The binder covers a mixed surface on a helix-turn-helix domain protein from Bacillota. Parts of helices and their neighbouring loops form the site, with nonpolar side chains lying among polar and charged ones.

Target sequence: MNSIKSFREKLGLTQQELADALSIERSTVTKWETGMAMPRASKLPDIAEILHCQINDLYVTIEEAKDKAGA

Starting design, an 81-residue minibinder: SSEIIDRIREVGKSNPLLVAKLFSENRDELAKKFSPFQMFILDIIAADVLSGDPDDDDTEKDARTFLMVFDQYAREVEAAS

The two are predicted to dock like this:
């Protein structure tokens, strides 16, 4: 499961800004967000760093994160 | 139990490509210590390593990502119980 769009939008980053930070094409970010492609594991640390989250957060949906609030 | 965690950490420093295999070989023991969610994430990353060409630099990068996540989860288990 891939939550990249949710975390990107929470930070106010565009797909282009995320792509630039990762030195990849914007279309790759779009494919990740729509489910047409999955990030390879080697990209996860960079994605998490840019999105200011942990790697495991990338696999948790916003609703699951809200359910864990108050823990 | 903690012995296998320490072994995986140590192997990973010199032979990152071996960690996913070592994780898989000891999965049942590790599942007793890590949460189901932590195991799910480790399984996903280990699958990338194991399916990759060991001569491919991207496979080594996947293995280093596994180690980073594995180490983070091991620290959480050691601190929390």
């Amino acid at each position: 499961m891939n939550s990249i769009k949710s975390f990107r939008e929470k930070l106010g980053l565009t797909q282009q800004e995320l792509a630039d930070a990762l030195s990849i094409e914007r279309s790759t970010v779009t494919k990740w967000e729509t489910g047409m492609a999955m990030p390879r594991a080697s990209k996860l640390p960079d994605i998490a760093e840019i999105l200011h989250c942990q790697i495991n957060d990338l696999y948790v949906t916003i609703e699951e994160a809200k359910d864990k609030a108050g823990a | 139990s903690s012995e296998i965690i320490d072994r995986i950490r140590e192997v990973g420093k010199s032979n990152p490509l071996l960690v996913a295999k070592l994780f898989s070989e000891n999965r049942d023991e590790l599942a007793k210590k890590f949460s189901p969610f932590q195991m799910f994430i480790l399984d996903i990353i280990a699958a990338d390593v194991l399916s990759g060409d060991p001569d491919d630099d991207d496979t080594e990068k996947d293995a280093r990502t596994f180690l980073m996540v594995f180490d983070q989860y091991a620290r959480e288990v050691e601190a929390a119980s």

Every target–binder complex here is a computed model, and the outcomes drawn from these models are predictions, not measurements. Each step makes substitutions in the working design, the best binder so far. The starting design has no reliably modelled position on the target.

## Step 1: positions 44 and 65

Changing Ile44 to Gln and Thr65 to Val is expected to enhance affinity. The binder now takes a defined position, with Gln44 in helix 3 against target Tyr59 and Val65 in helix 4 against target Ala41 and Pro45. Valine has a methyl where threonine has a hydroxyl, which plausibly suits this nonpolar patch, though either substitution could be responsible. Both enter the working design.

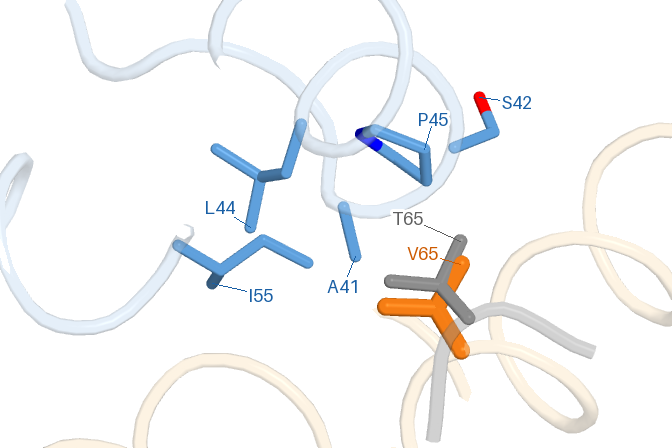
Thr65 to Val beside target Ala41, Pro45 and Ile55, with the old side chain gray, the new one orange and target residues blue. These views use one predicted model apiece and draw its polar contacts as dashes; only those that persist from model to model count as bonds in the text.

## Step 2: positions 45, 61 and 73

Ile45 to Asn, Lys61 to Arg and Tyr73 to Glu are expected to reduce affinity greatly. Binder Ile45 normally grazes target Ala41 and Tyr59, Lys61 brushes target Ser42, and Tyr73 rests against and hydrogen-bonds to target Asn56. The variant cannot be placed reliably, perhaps because asparagine and glutamate offer less nonpolar surface.

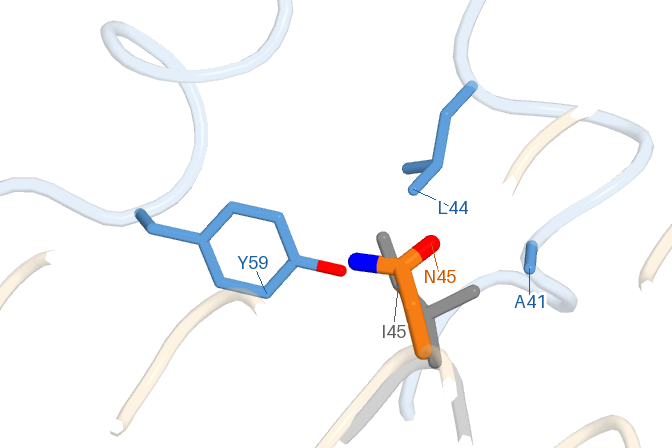
Ile45 to Asn, laid onto the earlier pose, near target Ala41, Leu44 and Tyr59.

## Step 3: positions 44 and 62

Gln44 to Tyr with Asp62 to Val is expected to reduce affinity. In the working design, Gln44 meets target Tyr59, while Asp62 in helix 4 forms a salt bridge with target Arg40 and a hydrogen bond to the backbone of target Ser42. Valine's side chain can make neither, and tyrosine adds bulk. Either might explain why the binding mode becomes uncertain.

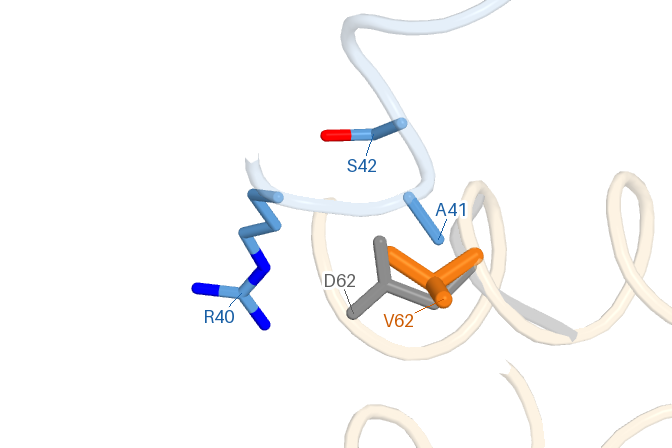
Asp62 to Val, overlaid on the earlier pose, by target Arg40, Ala41 and Ser42.

## Step 4: positions 37 and 62

Pairing Phe37 to Tyr with Asp62 to Val is expected to reduce affinity sharply. Binder Phe37, in helix 3, lies against target Tyr59 and Val60. With a hydroxyl added there and the carboxylate at 62 removed, no convincing complex forms. Val62 is shared with step 3 and so is suspect, but is not tested alone.

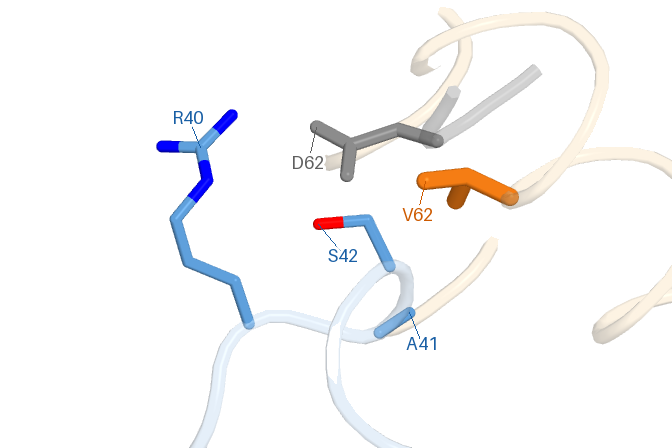
Asp62 to Val with target Arg40, Ala41 and Ser42.

## Step 5: positions 59, 61 and 65

Together, Thr59 to Ile, Lys61 to Gly and Val65 to Gly are expected to reduce affinity greatly. Binder Thr59 and Lys61 only skim target Arg40 and Ser42, respectively, whereas Val65 sits against target Ala41 and Pro45. Glycine removes that packing and tends to destabilize helices, which may be why the variant has no dependable placement.

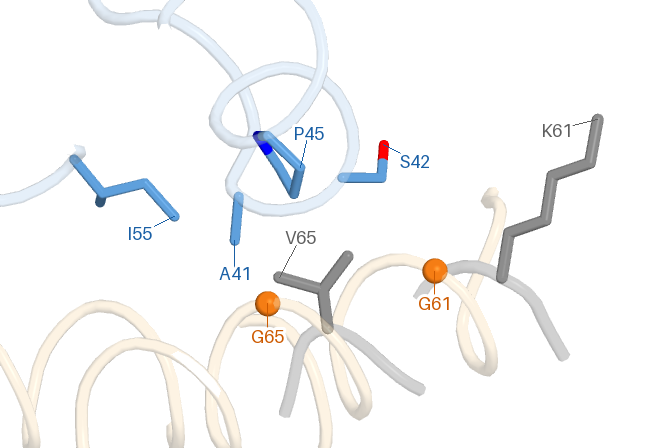
Val65 to Gly and Lys61 to Gly opposite target Ala41, Ser42, Pro45 and Ile55.

## Step 6: positions 7, 65 and 80

Arg7 to Leu, Val65 to Thr and Ala80 to Ser are expected to reduce affinity. The binder's position becomes uncertain again. Its residues 7 and 80 have no lasting target contact beforehand, so the likeliest cause is the hydroxyl returning beside target Ala41 and Pro45, consistent with step 1.

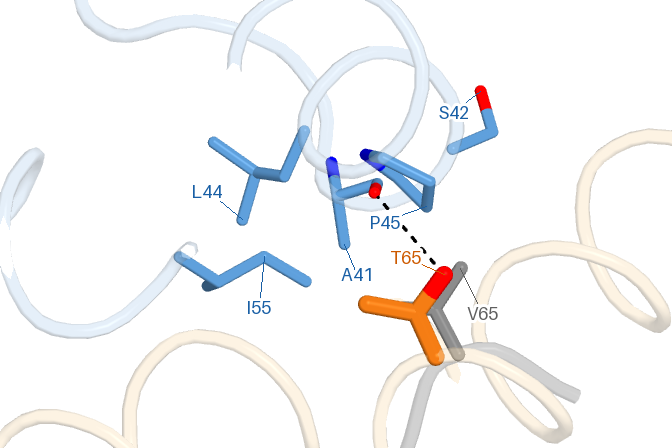
Val65 to Thr near target Ala41, Pro45 and Ile55.

## Step 7: positions 41 and 72

Changing Ile41 to Leu and Gln72 to Thr is expected to reduce affinity. Binder Ile41, in helix 3, leans on target Asn56 and Tyr59, and Gln72, in helix 4, just reaches target Gln54. The variant yields no trustworthy arrangement. Leucine is as nonpolar as isoleucine, so shape at 41 or reach at 72 may matter.

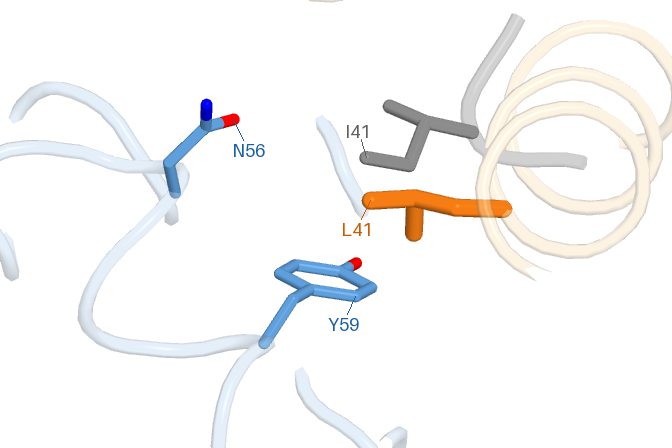
Ile41 to Leu beside target Asn56 and Tyr59.

## Step 8: positions 62, 71 and 72

Asp62 to Ala, Asp71 to Glu and Gln72 to Lys, all in helix 4, are expected to enhance affinity greatly. Ala62 gives up aspartate's salt bridge and hydrogen bond and only grazes target Ala41 and Ser42. Lys72 lies against target Asn56, replacing glutamine's faint contact with target Gln54, while residue 71 still has no steady partner.

The binder also shifts. Its Phe37 gains packing with target Thr61, Ile45 with target Tyr59, and Asp48 with target Arg40. Ile41 loses packing with target Asn56, Gln44 with target Tyr59, and Asp58 with target Arg40. A small alanine may permit a reseating that branched valine does not, although Lys72 could contribute as well. All three substitutions carry forward.

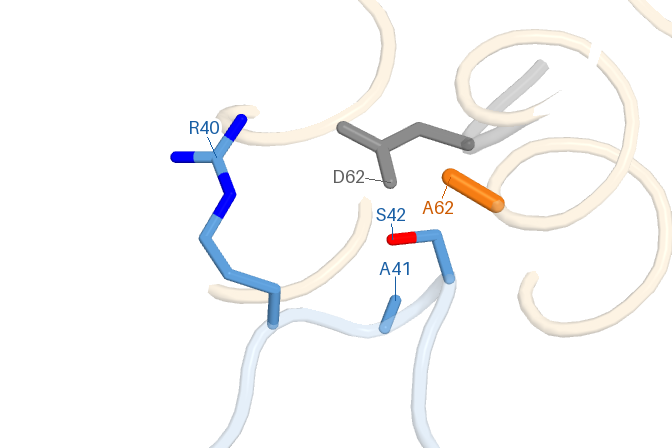
Asp62 to Ala next to target Arg40, Ala41 and Ser42.

## Step 9: positions 37, 61 and 62

The combination of Phe37 to Ser, Lys61 to Asn and Ala62 to Asn is expected to reduce affinity severely. It removes the ring covering target Tyr59, Val60 and Thr61, shortens the side chain resting on target Ser42, and enlarges the one beside target Ala41. Any of these could account for the poorly defined complex.

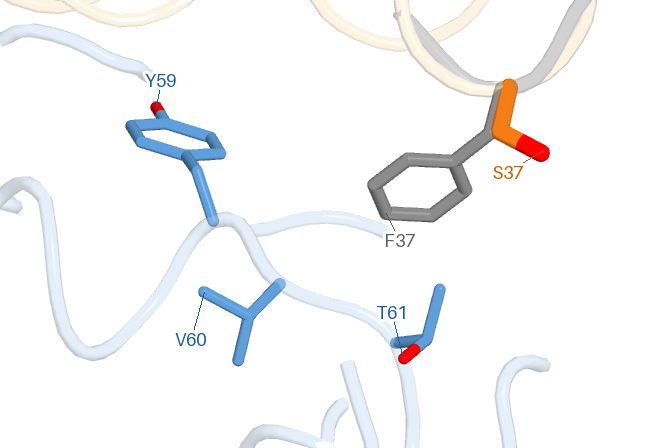
Phe37 to Ser, placed on the earlier pose, by target Tyr59, Val60 and Thr61.

## Step 10: positions 19, 37 and 55

Val19 to Ser, Phe37 to Asp and Asp55 to Asn are expected to reduce affinity. Asp37 leaves target Tyr59 and Val60, keeps target Thr61, and meets target Ile62, hydrogen-bonding to its backbone. Binder Ala62 settles against target Ala41, and Lys72 gains a hydrogen bond to the backbone of target Asn56 and a salt bridge with target Glu64.

These gains do not explain the outcome. The cost may lie in the lost ring, or in binder residues 19 (helix 2) and 55 (a loop), though neither steadily touches the target.

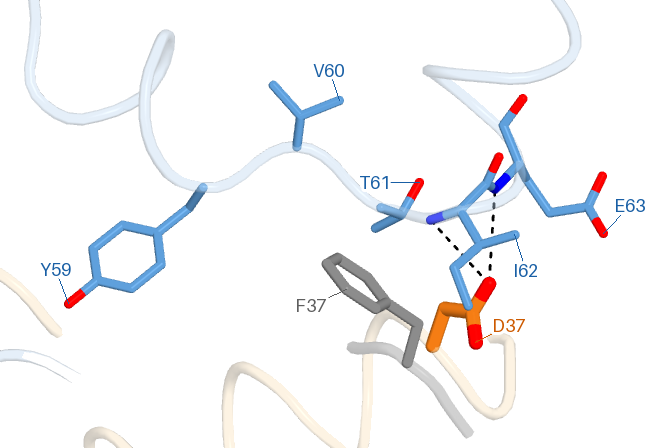
Phe37 to Asp alongside target Tyr59, Val60, Thr61 and Ile62.

## Step 11: positions 48, 69 and 73

Changing Asp48 to Thr, Val69 to Leu and Tyr73 to Ile is expected to reduce affinity greatly. Binder Asp48, in helix 3, pairs with the charge of target Arg40 and hydrogen-bonds to the backbone of target Ala41. Val69 presses on target Tyr59, whose backbone hydrogen-bonds to binder Tyr73. Losing the charge pair or crowding the target tyrosine could explain why the variant docks unconvincingly.

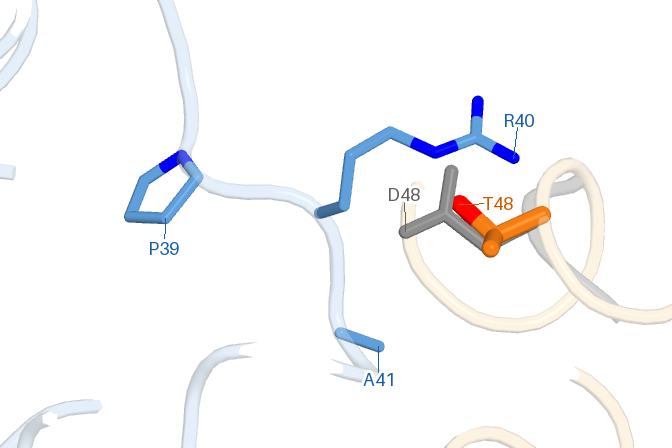
Asp48 to Thr, laid onto the earlier pose, near target Pro39, Arg40 and Ala41.

## Step 12: positions 22, 37 and 73

Leu22 to Phe, Phe37 to Asp and Tyr73 to Phe are expected to enhance affinity. Asp37 again trades target Tyr59 and Val60 for target Ile62, keeping target Thr61. Phe73 lacks the hydroxyl to bond with the backbone of target Tyr59 and only brushes that residue. Binder Lys72 now hydrogen-bonds there and to the backbone of target Asn56, while binder Glu76 approaches the like-charged target Glu64.

Residue 22, in helix 2, stays off the interface. Since Asp37 also appears in step 10, its value seems to depend on the accompanying substitutions. All three join the working design.

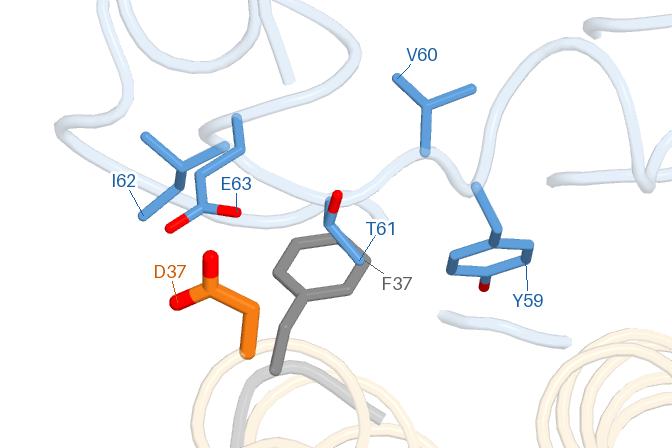
Phe37 to Asp beside the target stretch from Tyr59 to Glu63.

## Step 13: positions 61 and 76

Lys61 to Arg with Glu76 to Leu is expected to reduce affinity sharply. Locally, both look helpful: Arg61 keeps contact with target Ser42, hydrogen-bonds to its backbone and forms a salt bridge with target Asp46, while Leu76 removes the like charge near target Glu64. However, Asp37 loses packing with target Thr61, Asp48 with target Arg40, and Val65 with target Tyr59. These losses apparently outweigh the new polar bonds.

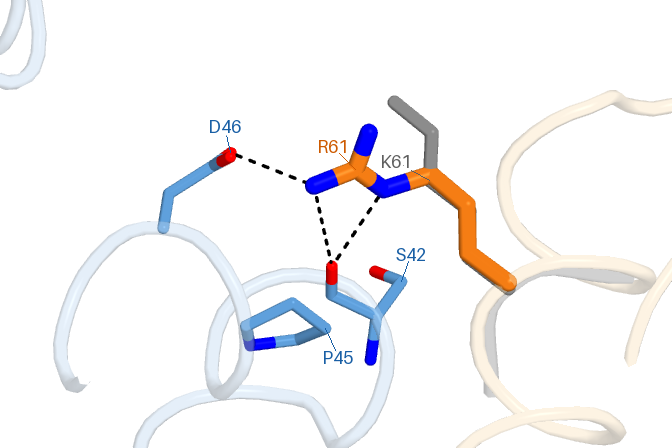
Lys61 to Arg near target Ser42, Pro45 and Asp46.

## Step 14: positions 15 and 55

Two loop substitutions, Asn15 to Asp and Asp55 to Ser, are expected to reduce affinity greatly. Neither position steadily contacts the target before or after. Yet binder Ile45 loses its packing with target Ala41, and Lys72 loses its hydrogen bonds to the backbone of target Asn56 and Tyr59, suggesting an indirect effect on how the helices sit.

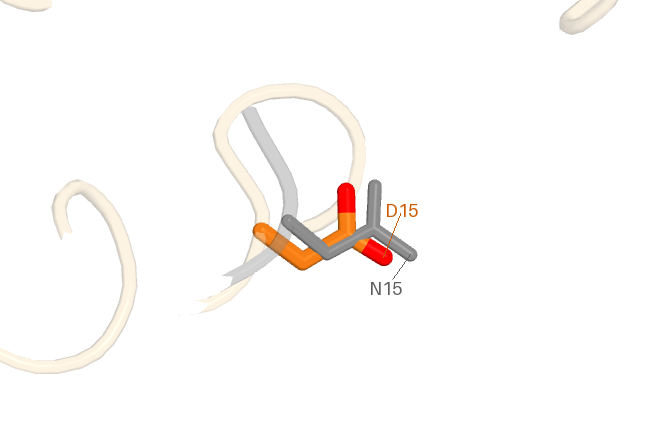
Asn15 to Asp, with no target residue close enough to draw.

## Step 15: positions 30, 60 and 81

Leu30 to Tyr, Glu60 to Ile and Ser81 to Gln are expected to reduce affinity by a large margin. They lie in helix 2, in helix 4 and at the chain's end, and neither old nor new side chains hold a target contact. The contacts leave this result unexplained.

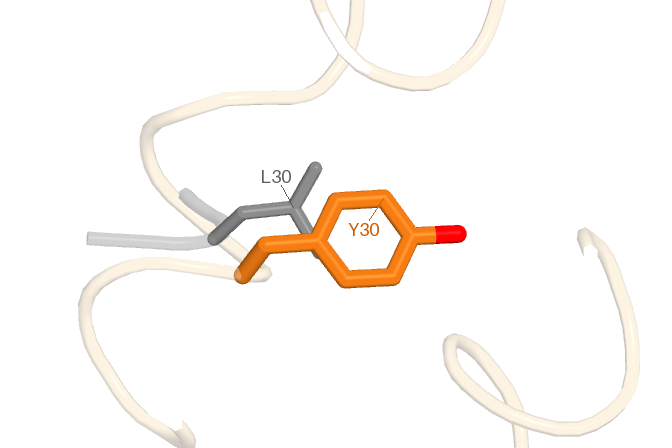
Leu30 to Tyr, with no target residue nearby to show.

## Step 16: positions 17, 18 and 64

Leu17 to Ile, Leu18 to Ala and Arg64 to Gln are expected to leave affinity essentially unchanged. These positions in helices 2 and 4 lack persistent target contacts in either version. The substitutions are not carried forward.

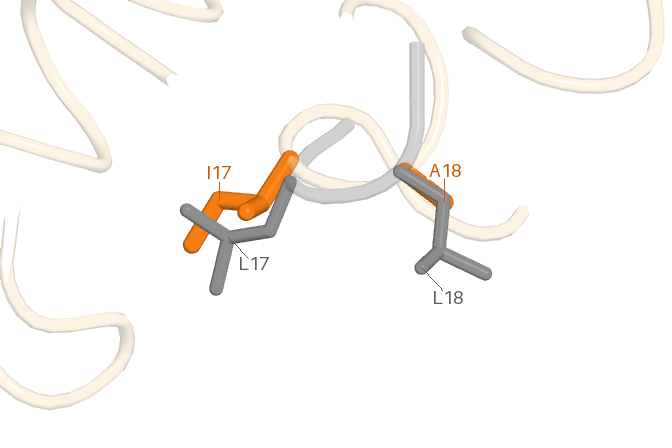
Leu17 to Ile and Leu18 to Ala, with no target residue within drawing range.

## Step 17: positions 37, 45 and 48

Changing Asp37 to Met, Ile45 to Leu and Asp48 to Leu is expected to reduce affinity greatly. In the working design, Asp37 meets target Thr61 and Ile62, Ile45 rests on target Ala41 and Tyr59, and Asp48 bonds to target Arg40 and Ala41. With this more hydrophobic helix 3, no reliable complex emerges. As in step 11, losing the Asp48 carboxylate is a plausible but unisolated cause.

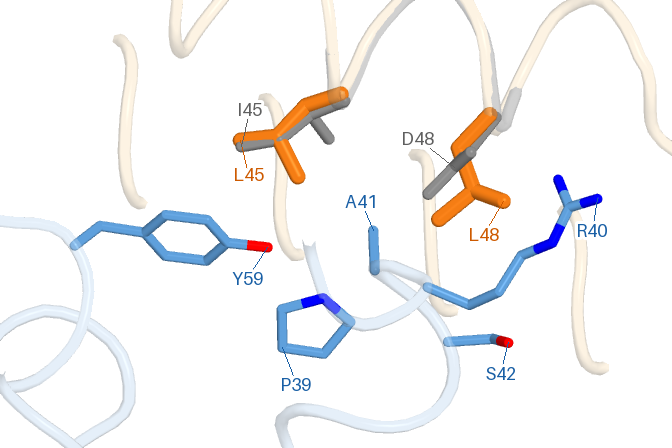
Asp48 to Leu and Ile45 to Leu, overlaid on the earlier pose, by target Arg40, Ala41 and Tyr59.

## The resulting design

The working design from step 12 is the best overall, with a confidently modelled interface and much higher predicted affinity than the start. It carries Leu22 to Phe, Phe37 to Asp, Ile44 to Gln, Asp62 to Ala, Thr65 to Val, Asp71 to Glu, Gln72 to Lys and Tyr73 to Phe.

Final sequence: SSEIIDRIREVGKSNPLLVAKFFSENRDELAKKFSPDQMFILDQIAADVLSGDPDDDDTEKAARVFLMVFEKFAREVEAAS

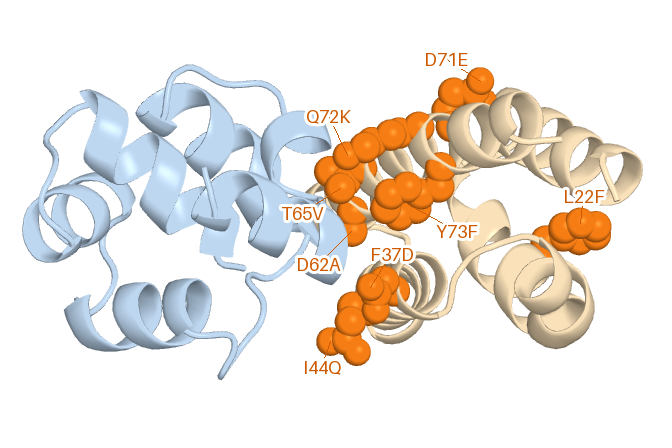
The whole final complex, with the target pale blue, the binder pale orange and side chains that differ from the start as orange spheres.

## What this target wants

The predictions favor branched nonpolar side chains along binder helices 3 and 4. Ile41, Ile45, Val65 and Val69 gather around target Tyr59, Val65 also covers target Ala41, Pro45 and Ile55, and Met68 adds packing against target Ile55.

Around this core, they favor an aspartate at binder position 48 for target Arg40 and the backbone of target Ala41, a lysine at 72 for the backbone of target Asn56 and Tyr59, and a small alanine at 62. Binder Asp58 and Lys61 rest on target Ser42, and position 37 can accommodate phenylalanine or aspartate, depending on context.

They disfavor variants with polar residues at 45 or 65, glycines in helix 4, leucine at 41, 45 or 69, valine at 62, arginine at 61, or no charge at 48, although each was tried alongside other substitutions. An added salt bridge does not guarantee higher predicted affinity, and substitutions away from the interface cannot be assumed harmless.